# A minibinder against an AcrR-family regulator

The target was an AcrR-family DNA-binding transcriptional regulator from Alphaproteobacteria, possibly a single domain of it.

Target sequence: MLAEGGVDNVRVEPLARRLNVTKGGFYWHFRDRADVLAVMLERWRDGRVAVIVRHVAPGEDEDAEAVLRRLLDRYLDHPNPRGSAIEMAVRDWARHDPAAAEAVAEVDRARLAHVTPLFESLGMDACEARARARLFYAYVFGQNLLTPGTGDAAETTRVSDRITAILLGRDASA

Starting binder: MNPSDLNLDGFTPSELKVMILFTEEARDRITDDGEGLTKEEADEVLSVLRKALENDNPPSPMSRRIQDLLMKALREAVDYL

This is the structural model for those sequences.
Amino acid sequence: MLAEGGVDNVRVEPLARRLNVTKGGFYWHFRDRADVLAVMLERWRDGRVAVIVRHVAPGEDEDAEAVLRRLLDRYLDHPNPRGSAIEMAVRDWARHDPAAAEAVAEVDRARLAHVTPLFESLGMDACEARARARLFYAYVFGQNLLTPGTGDAAETTRVSDRITAILLGRDASA
Amino acid sequence: MNPSDLNLDGFTPSELKVMILFTEEARDRITDDGEGLTKEEADEVLSVLRKALENDNPPSPMSRRIQDLLMKALREAVDYL
């Protein structure tokens, strides 16, 4: 909240783009299939990275555990089925397309780079933190592939709480 | 086919599906906008892409107008990808 004009929050990227494509930037067309695919990958990659950075950033009074729990709640209680479907389709695409594979790798690198420090803040060493970050995202992606359980709402919550405890290393104190 | 049209022949079903999913996300995010894609415009793009996915032979090419609308959809879907 900066009322005086010392710091400008205007994005540098939009200005640079306007300078480089002043009239052409509003003439959108695709030359061929490769151009369409490149634009889709670029938009997906850049959007996913921006969302990851924003969601991992701690809010007011949030420690690392609170951030991780909020991330899990978001992925479990507020699903994004279309975003998940796009993710799955891009990952399928990446099995046979080097540009798609590079985009996926860049997004995965950003995911792990931003979540691993949260696990280190919980007291885990570097190796354990990297392992848990991978488990965290493996769970997030994989839960969309399992059929929904048939248990009641209370059982669903109990199972979800157990999974969260396991992922955060809070289950070791038995 | 006009020289500025984009032929859809070479797109795989998976590639067409991704374009459809982007356009559907943009459509679902439309509110009372003054500068963005309208639901009618998104539906125009979806109609072209869905026909191409259904193996209409040959698929209709994307006109320059549809290409511009698709680019708008790609820009507007980003926050939830």

The 81-residue binder sat against a largely helical surface. Its first helix and the preceding loop ran from the target's Arg33 across Leu37 and Met40 to Ile86 and Arg82. Its third helix covered the target's Trp28, Phe30 and Arg43, and its tail reached Arg48. All structures and binding outcomes here are computed predictions, with no measurements behind them.

Each trial modified the parent, meaning the best design so far.

## Trial 1: p.Leu74Lys

Leu74, in the binder's third helix, packed against the target's Met40. Predicted binding was greatly weakened relative to the parent. The variant could not be placed with confidence, but a charge probably suited this hydrophobic spot poorly, especially near the target's Arg43.

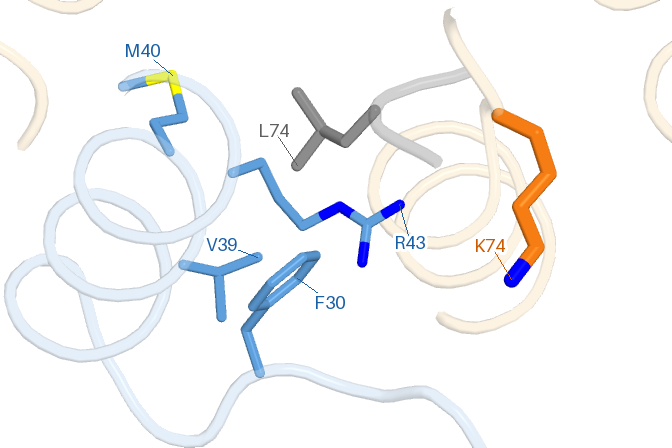
The p.Leu74Lys variant is overlaid on the parent's pose near Phe30, Val39, Met40 and Arg43, with the old side chain gray, the new one orange and target residues blue. Throughout, dashed lines are the polar contacts of just the one model drawn; a bond that most other predictions lack is treated as absent in the text.

## Trial 2: p.Gln67His/p.Arg75Tyr

In the same helix, Gln67 touched the target's Phe30 and hydrogen-bonded to its backbone, while Arg75 lay against Trp28 and the like-charged Arg43. The change seemed to hurt predicted binding. His67 found no stable contact, and Tyr75 kept the target's Arg43 but not Trp28. Loosening around these aromatic rings may explain the loss, though neither substitution was isolated.

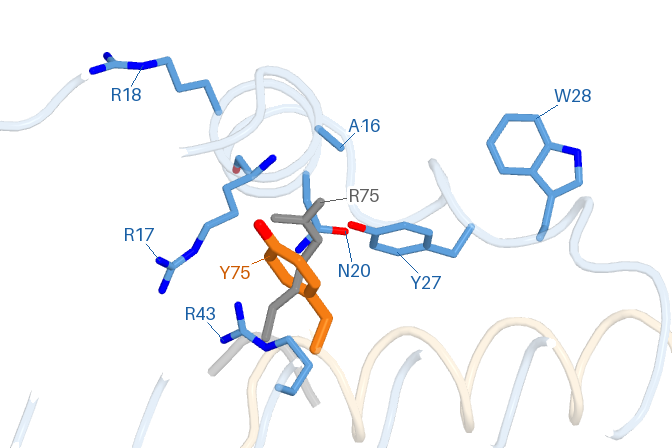
The p.Arg75Tyr site is shown with the target's Tyr27, Trp28 and Arg43.

## Trial 3: p.Phe11Leu

Phe11, in the loop before the first helix, covered the target's Arg33, Val36 and Leu37. With leucine there, binding was expected to decrease. Leu11 missed Val36, and the binder's Glu15 lost its salt bridge to Arg33. The smaller side chain probably filled this patch less well.

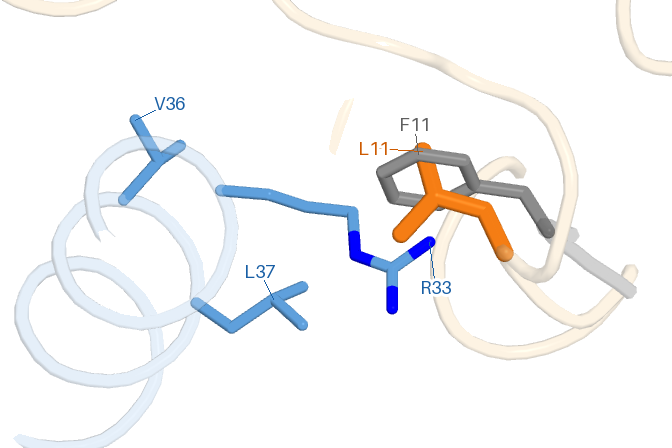
The p.Phe11Leu site is shown with the target's Arg33, Val36 and Leu37.

## Trial 4: p.Phe22Met

Phe22, in the first helix, rested on the target's Met40, Trp44 and Ile86. With this substitution, predicted binding went up, and the variant became the parent. Met22 kept Trp44 and Ile86 but left Met40. The contacts alone did not explain the gain; a flexible chain may have fitted more easily than a rigid ring.

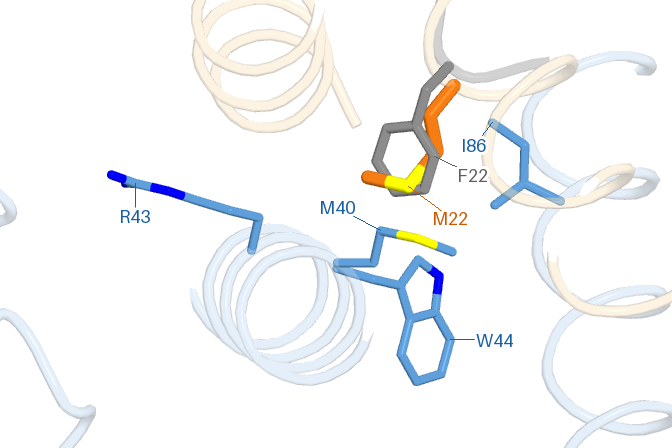
The p.Phe22Met site is shown with the target's Met40, Arg43, Trp44 and Ile86.

## Trial 5: p.Glu76Met/p.Leu81Asp

Glu76, in the third helix, had no lasting target contact. The terminal Leu81 touched the target's Trp44 and made a backbone hydrogen bond to Arg48. Introducing the pair raised predicted affinity, and both were carried forward.

Met76 stayed clear of the target, whereas Asp81 hydrogen-bonded to its His55 and formed a salt bridge with its Arg74. The binder's Val78 and Tyr80 gained backbone bonds to the target's Arg48, and Tyr80 also bonded to Trp44. An acidic tail settling on a basic surface was the likeliest explanation, although the substitutions were never separated.

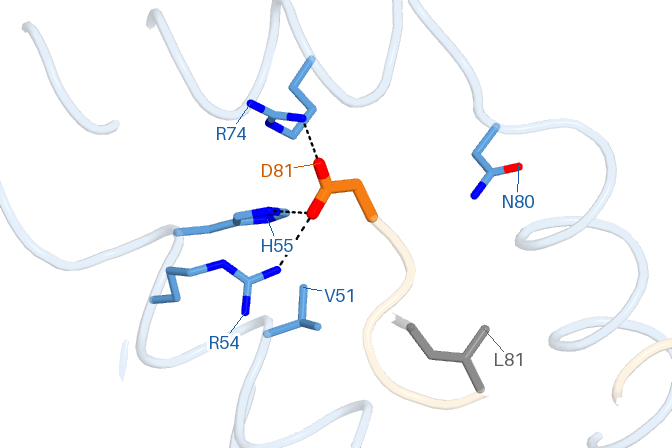
The p.Leu81Asp site is shown near the target's Arg54, His55 and Arg74, with the old binder overlaid on the new pose.

## Trial 6: p.Glu15Phe/p.Arg64Trp

Glu15, in the first helix, paired with the target's Arg33 and touched Leu37 and Trp93. Arg64, in the third, lay on the target's Tyr27. The prediction was for much weaker binding than the parent's. Phe15 lost the salt bridge and spread onto the target's Val36 and Met40, while Trp64 added His29. The binder's Phe11 lost Leu37, suggesting crowding, but either large ring could have been responsible.

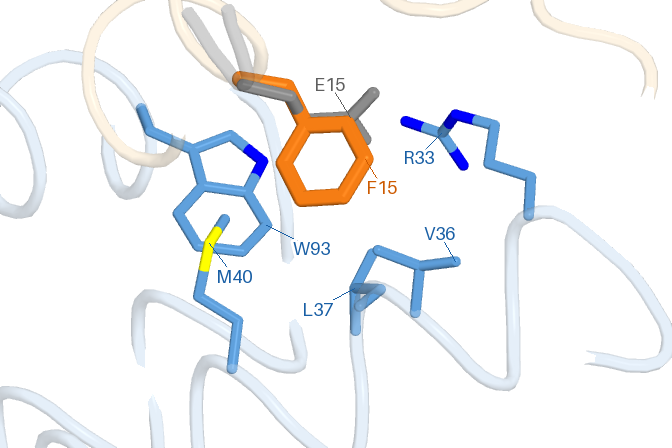
The p.Glu15Phe site is shown with the target's Arg33, Val36, Leu37, Met40 and Trp93.

## Trial 7: p.Met71Lys

Met71, in the third helix, packed against the target's Phe30 and Val39. The change seemed to do little to predicted binding, and the parent stayed. Lys71 left Val39, lay along Trp28 and Phe30, and hydrogen-bonded to the Trp28 backbone. Its long chain apparently preserved some packing while its amine found a partner.

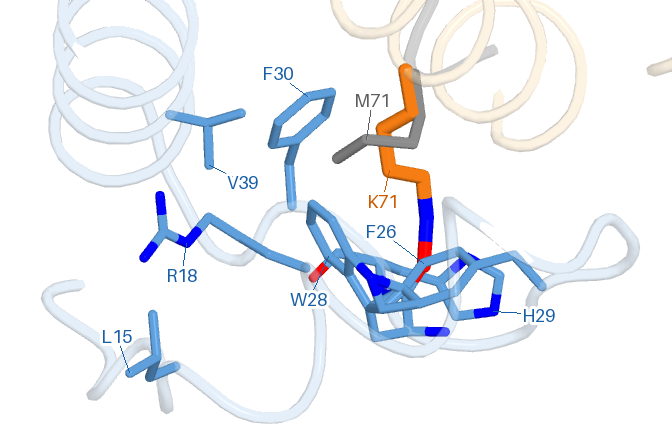
The p.Met71Lys site is shown with the target's Trp28, His29, Phe30 and Val39.

## Trial 8: p.Met71Lys/p.Val78Ala

The same lysine was combined with a substitution at the tail's Val78, which touched the target's Arg43 and Gly47 and bonded through its backbone to Arg48. Binding was expected to stay roughly level with the parent. Lys71 behaved as before, and Ala78 lost only Gly47, suggesting that the valine's bulk mattered little.

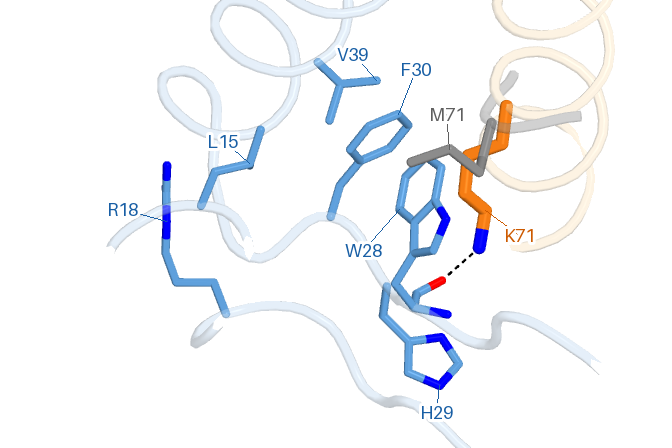
The p.Met71Lys site in this variant is shown with the target's Trp28, Phe30 and Val39.

## Trial 9: p.Glu35Phe/p.Met71Lys

Here the lysine accompanied a substitution at Glu35, a binder loop residue with no persistent target contact. Predicted binding stayed about where it was. Lys71 again reached the target's Trp28 backbone, and Phe35 remained outside the interface, which probably explains its lack of effect.

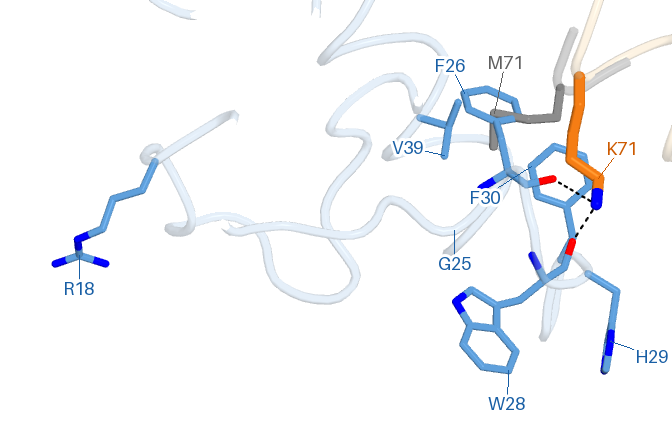
The p.Met71Lys site is shown with the target's Phe26, Trp28, His29 and Phe30.

## Trial 10: p.Met71Lys/p.Leu74Phe

This pair replaced Met71, on the target's Phe30 and Val39, and Leu74, on its Met40. Introducing both left predicted affinity about the same. Lys71 lay on Trp28, His29 and Phe30, while Phe74 spanned Phe30, Val36, Met40 and Arg43. The hydrophobic surface apparently had room for a ring without rewarding it.

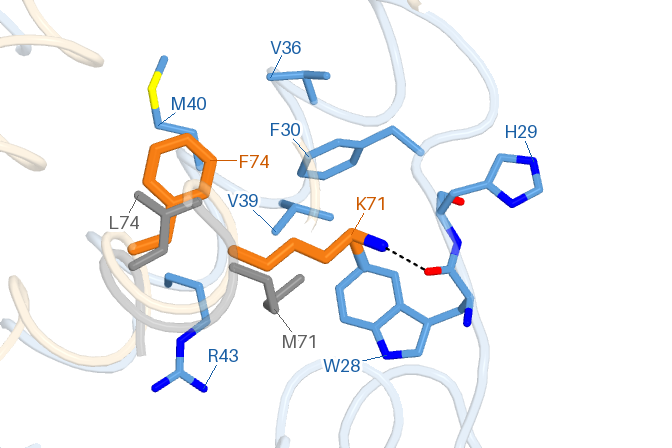
The p.Met71Lys/p.Leu74Phe sites are shown with the target's Trp28, Phe30, Val36, Met40 and Arg43.

## Trial 11: p.Phe11Gln/p.Val78Ala

Phe11 covered the target's Arg33, Val36 and Leu37, and Val78 touched its Arg43 and Gly47. Predicted binding was sharply weakened relative to the parent. Gln11 kept only Arg33, and Ala78 again lost Gly47. Since the alanine had been tolerated in trial 8, the likelier cause was a polar residue leaving Val36 and Leu37 poorly covered.

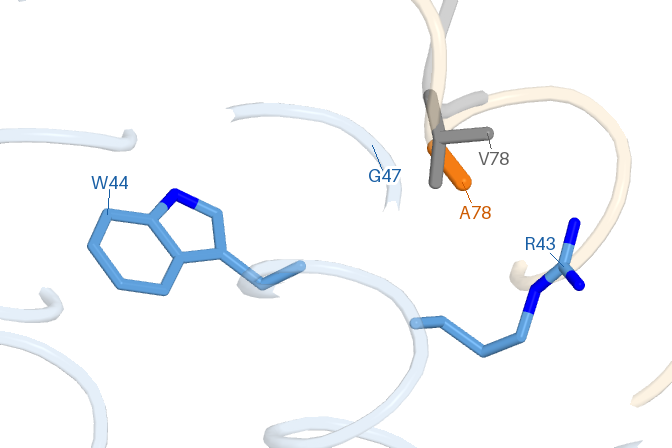
The p.Val78Ala site is shown with the target's Arg43, Trp44 and Gly47.

## Trial 12: p.Tyr80Ile

The tail's Tyr80 hydrogen-bonded to the target's Trp44 and Arg48 and lay against Arg48, Gly83 and Ile86. The change seemed to make little difference to predicted binding. Ile80 touched the target's Ala50 instead, and the binder's Asp81 lost His55. The contacts did not explain this tolerance, though the tail may have had several comparable positions.

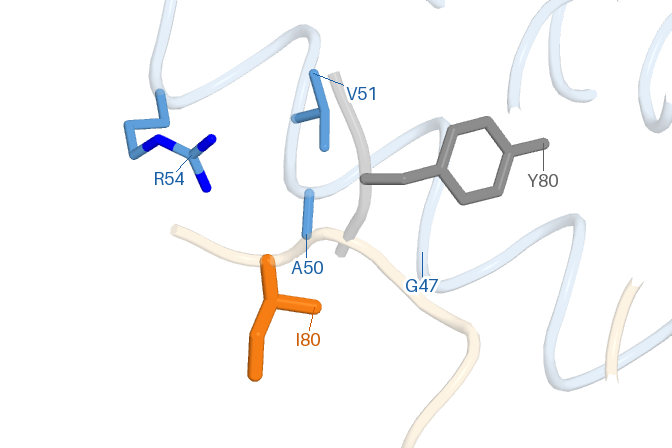
The p.Tyr80Ile site is shown near the target's Gly47, Ala50, Val51 and Arg54, with the old binder overlaid on the new pose.

## Trial 13: p.Leu21Ala/p.Gln67Leu

Leu21, in the first helix, packed against the target's Ala85 and Ile86. Gln67 touched its His29 and Phe30 and bonded to the Phe30 backbone. For this variant, binding was expected to decrease. Ala21 kept only Ile86, and Leu67, whose side chain cannot hydrogen-bond, merely grazed Val36. Lost packing, the lost bond or both could have mattered.

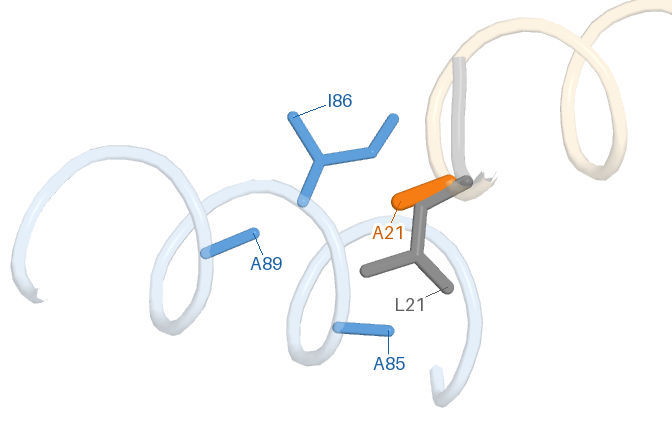
The p.Leu21Ala site is shown with the target's Ala85, Ile86 and Ala89.

## Trial 14: p.Glu15Gln

Glu15 formed a salt bridge with the target's Arg33, touched Leu37 and Trp93, and sat near the like-charged Asp97. With glutamine, predicted binding stayed put. Gln15 kept the packing without the charge, so the lost attraction and relieved repulsion may have canceled. Losing this bridge was therefore unlikely to explain trial 6 by itself.

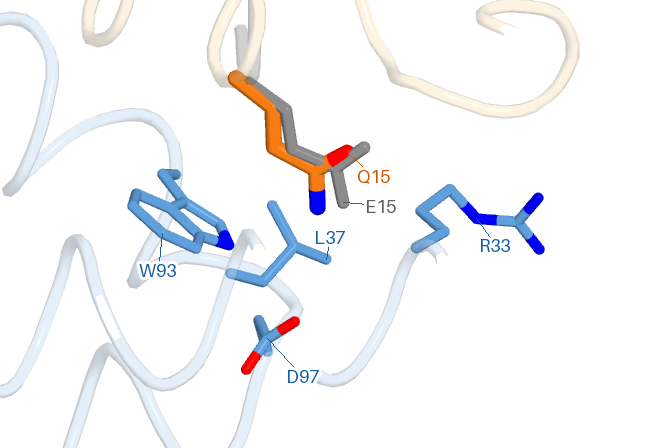
The p.Glu15Gln site is shown with the target's Arg33, Leu37, Trp93 and Asp97.

## Trial 15: p.Glu25Ala/p.Arg75Glu

Glu25, in the first helix, paired with the target's Arg82 and touched Ile86, while Arg75 sat near its Arg43. Introducing the pair kept predicted affinity close to the parent's. Ala25 still touched Arg82 without a salt bridge, Glu75 only brushed Arg43, and the tail lost several hydrogen bonds. Relief of repulsion may have offset these losses, or neither charge mattered much.

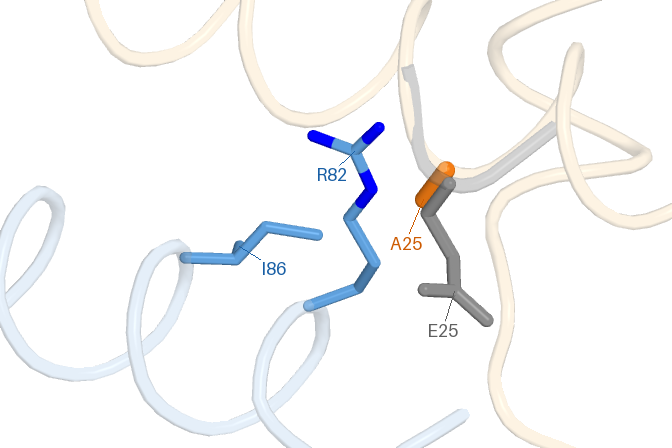
The p.Glu25Ala site is shown with the target's Arg82 and Ile86.

## Trial 16: p.Ser14Glu

Ser14, early in the first helix, hydrogen-bonded to the target's Asp92 and touched Trp93. Predicted binding was essentially unchanged relative to the parent. Glu14 kept Trp93 but traded the bond for a like-charge approach to Asp92. The contacts did not account for the absence of a penalty.

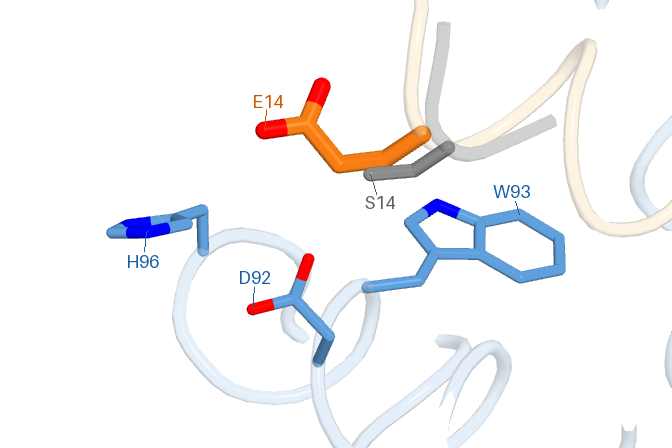
The p.Ser14Glu site is shown with the target's Asp92, Trp93 and His96.

## Trial 17: p.Leu74Phe

Leu74, resting on the target's Met40, was now replaced alone. The change seemed to do little to predicted binding. Phe74 touched Val36, Met40 and Arg43, but the binder's Val18 lost the target's Trp93 and its Tyr80 lost the bond to Trp44. Local gains may have been balanced by those losses.

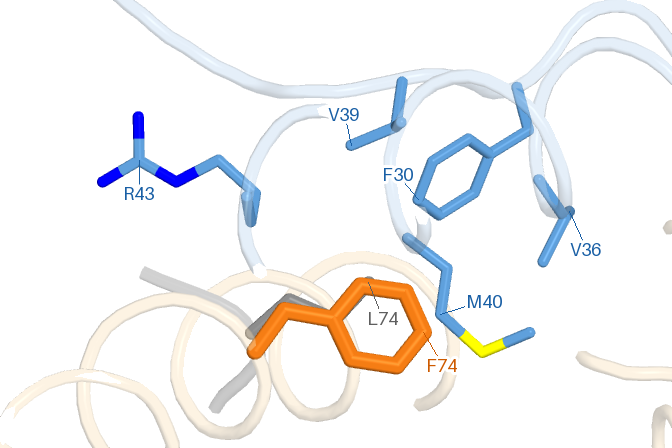
The p.Leu74Phe site is shown with the target's Phe30, Val36, Val39, Met40 and Arg43.

## The final design

The best design came from trial 5 and carried p.Phe22Met/p.Glu76Met/p.Leu81Asp. It was predicted to bind far better than the starting design, with a confidently modelled interface.

Final binder: MNPSDLNLDGFTPSELKVMILMTEEARDRITDDGEGLTKEEADEVLSVLRKALENDNPPSPMSRRIQDLLMKALRMAVDYD

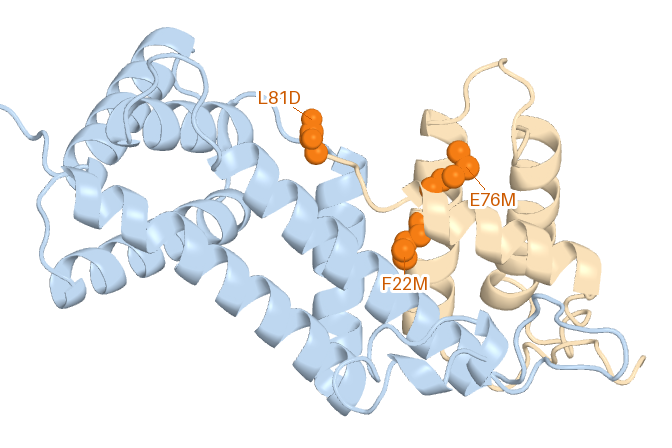
The whole final complex is shown with the target pale blue, the binder pale orange and the side chains that differ from the start as orange spheres.

## What the target wants

The predictions favored hydrophobic cover along the target's Val36, Leu37, Met40, Trp44 and Ile86. On the binder, that meant phenylalanine at 11, methionine over phenylalanine at 22, and leucine or phenylalanine at 74. Val18 and Met19 also sat on this surface but were never varied. Leu21 and Gln67 looked worth keeping, although they were changed only in pairs.

The predictions also favored an acidic tail, with Asp81 facing the target's His55 and Arg74, though that gain came together with Met76. Binder residues Glu24, Glu25 and Asp28 met the target's Arg82, but the bridge from Glu25 appeared dispensable, as did that from Glu15 to Arg33. Binder positions 14, 35, 71, 78 and 80 tolerated the replacements tried without a predicted benefit.

The predictions argued against lysine at binder position 74, a smaller or polar residue at 11, and large rings at 15 and 64 together. Extra contacts alone did not reliably improve predicted binding.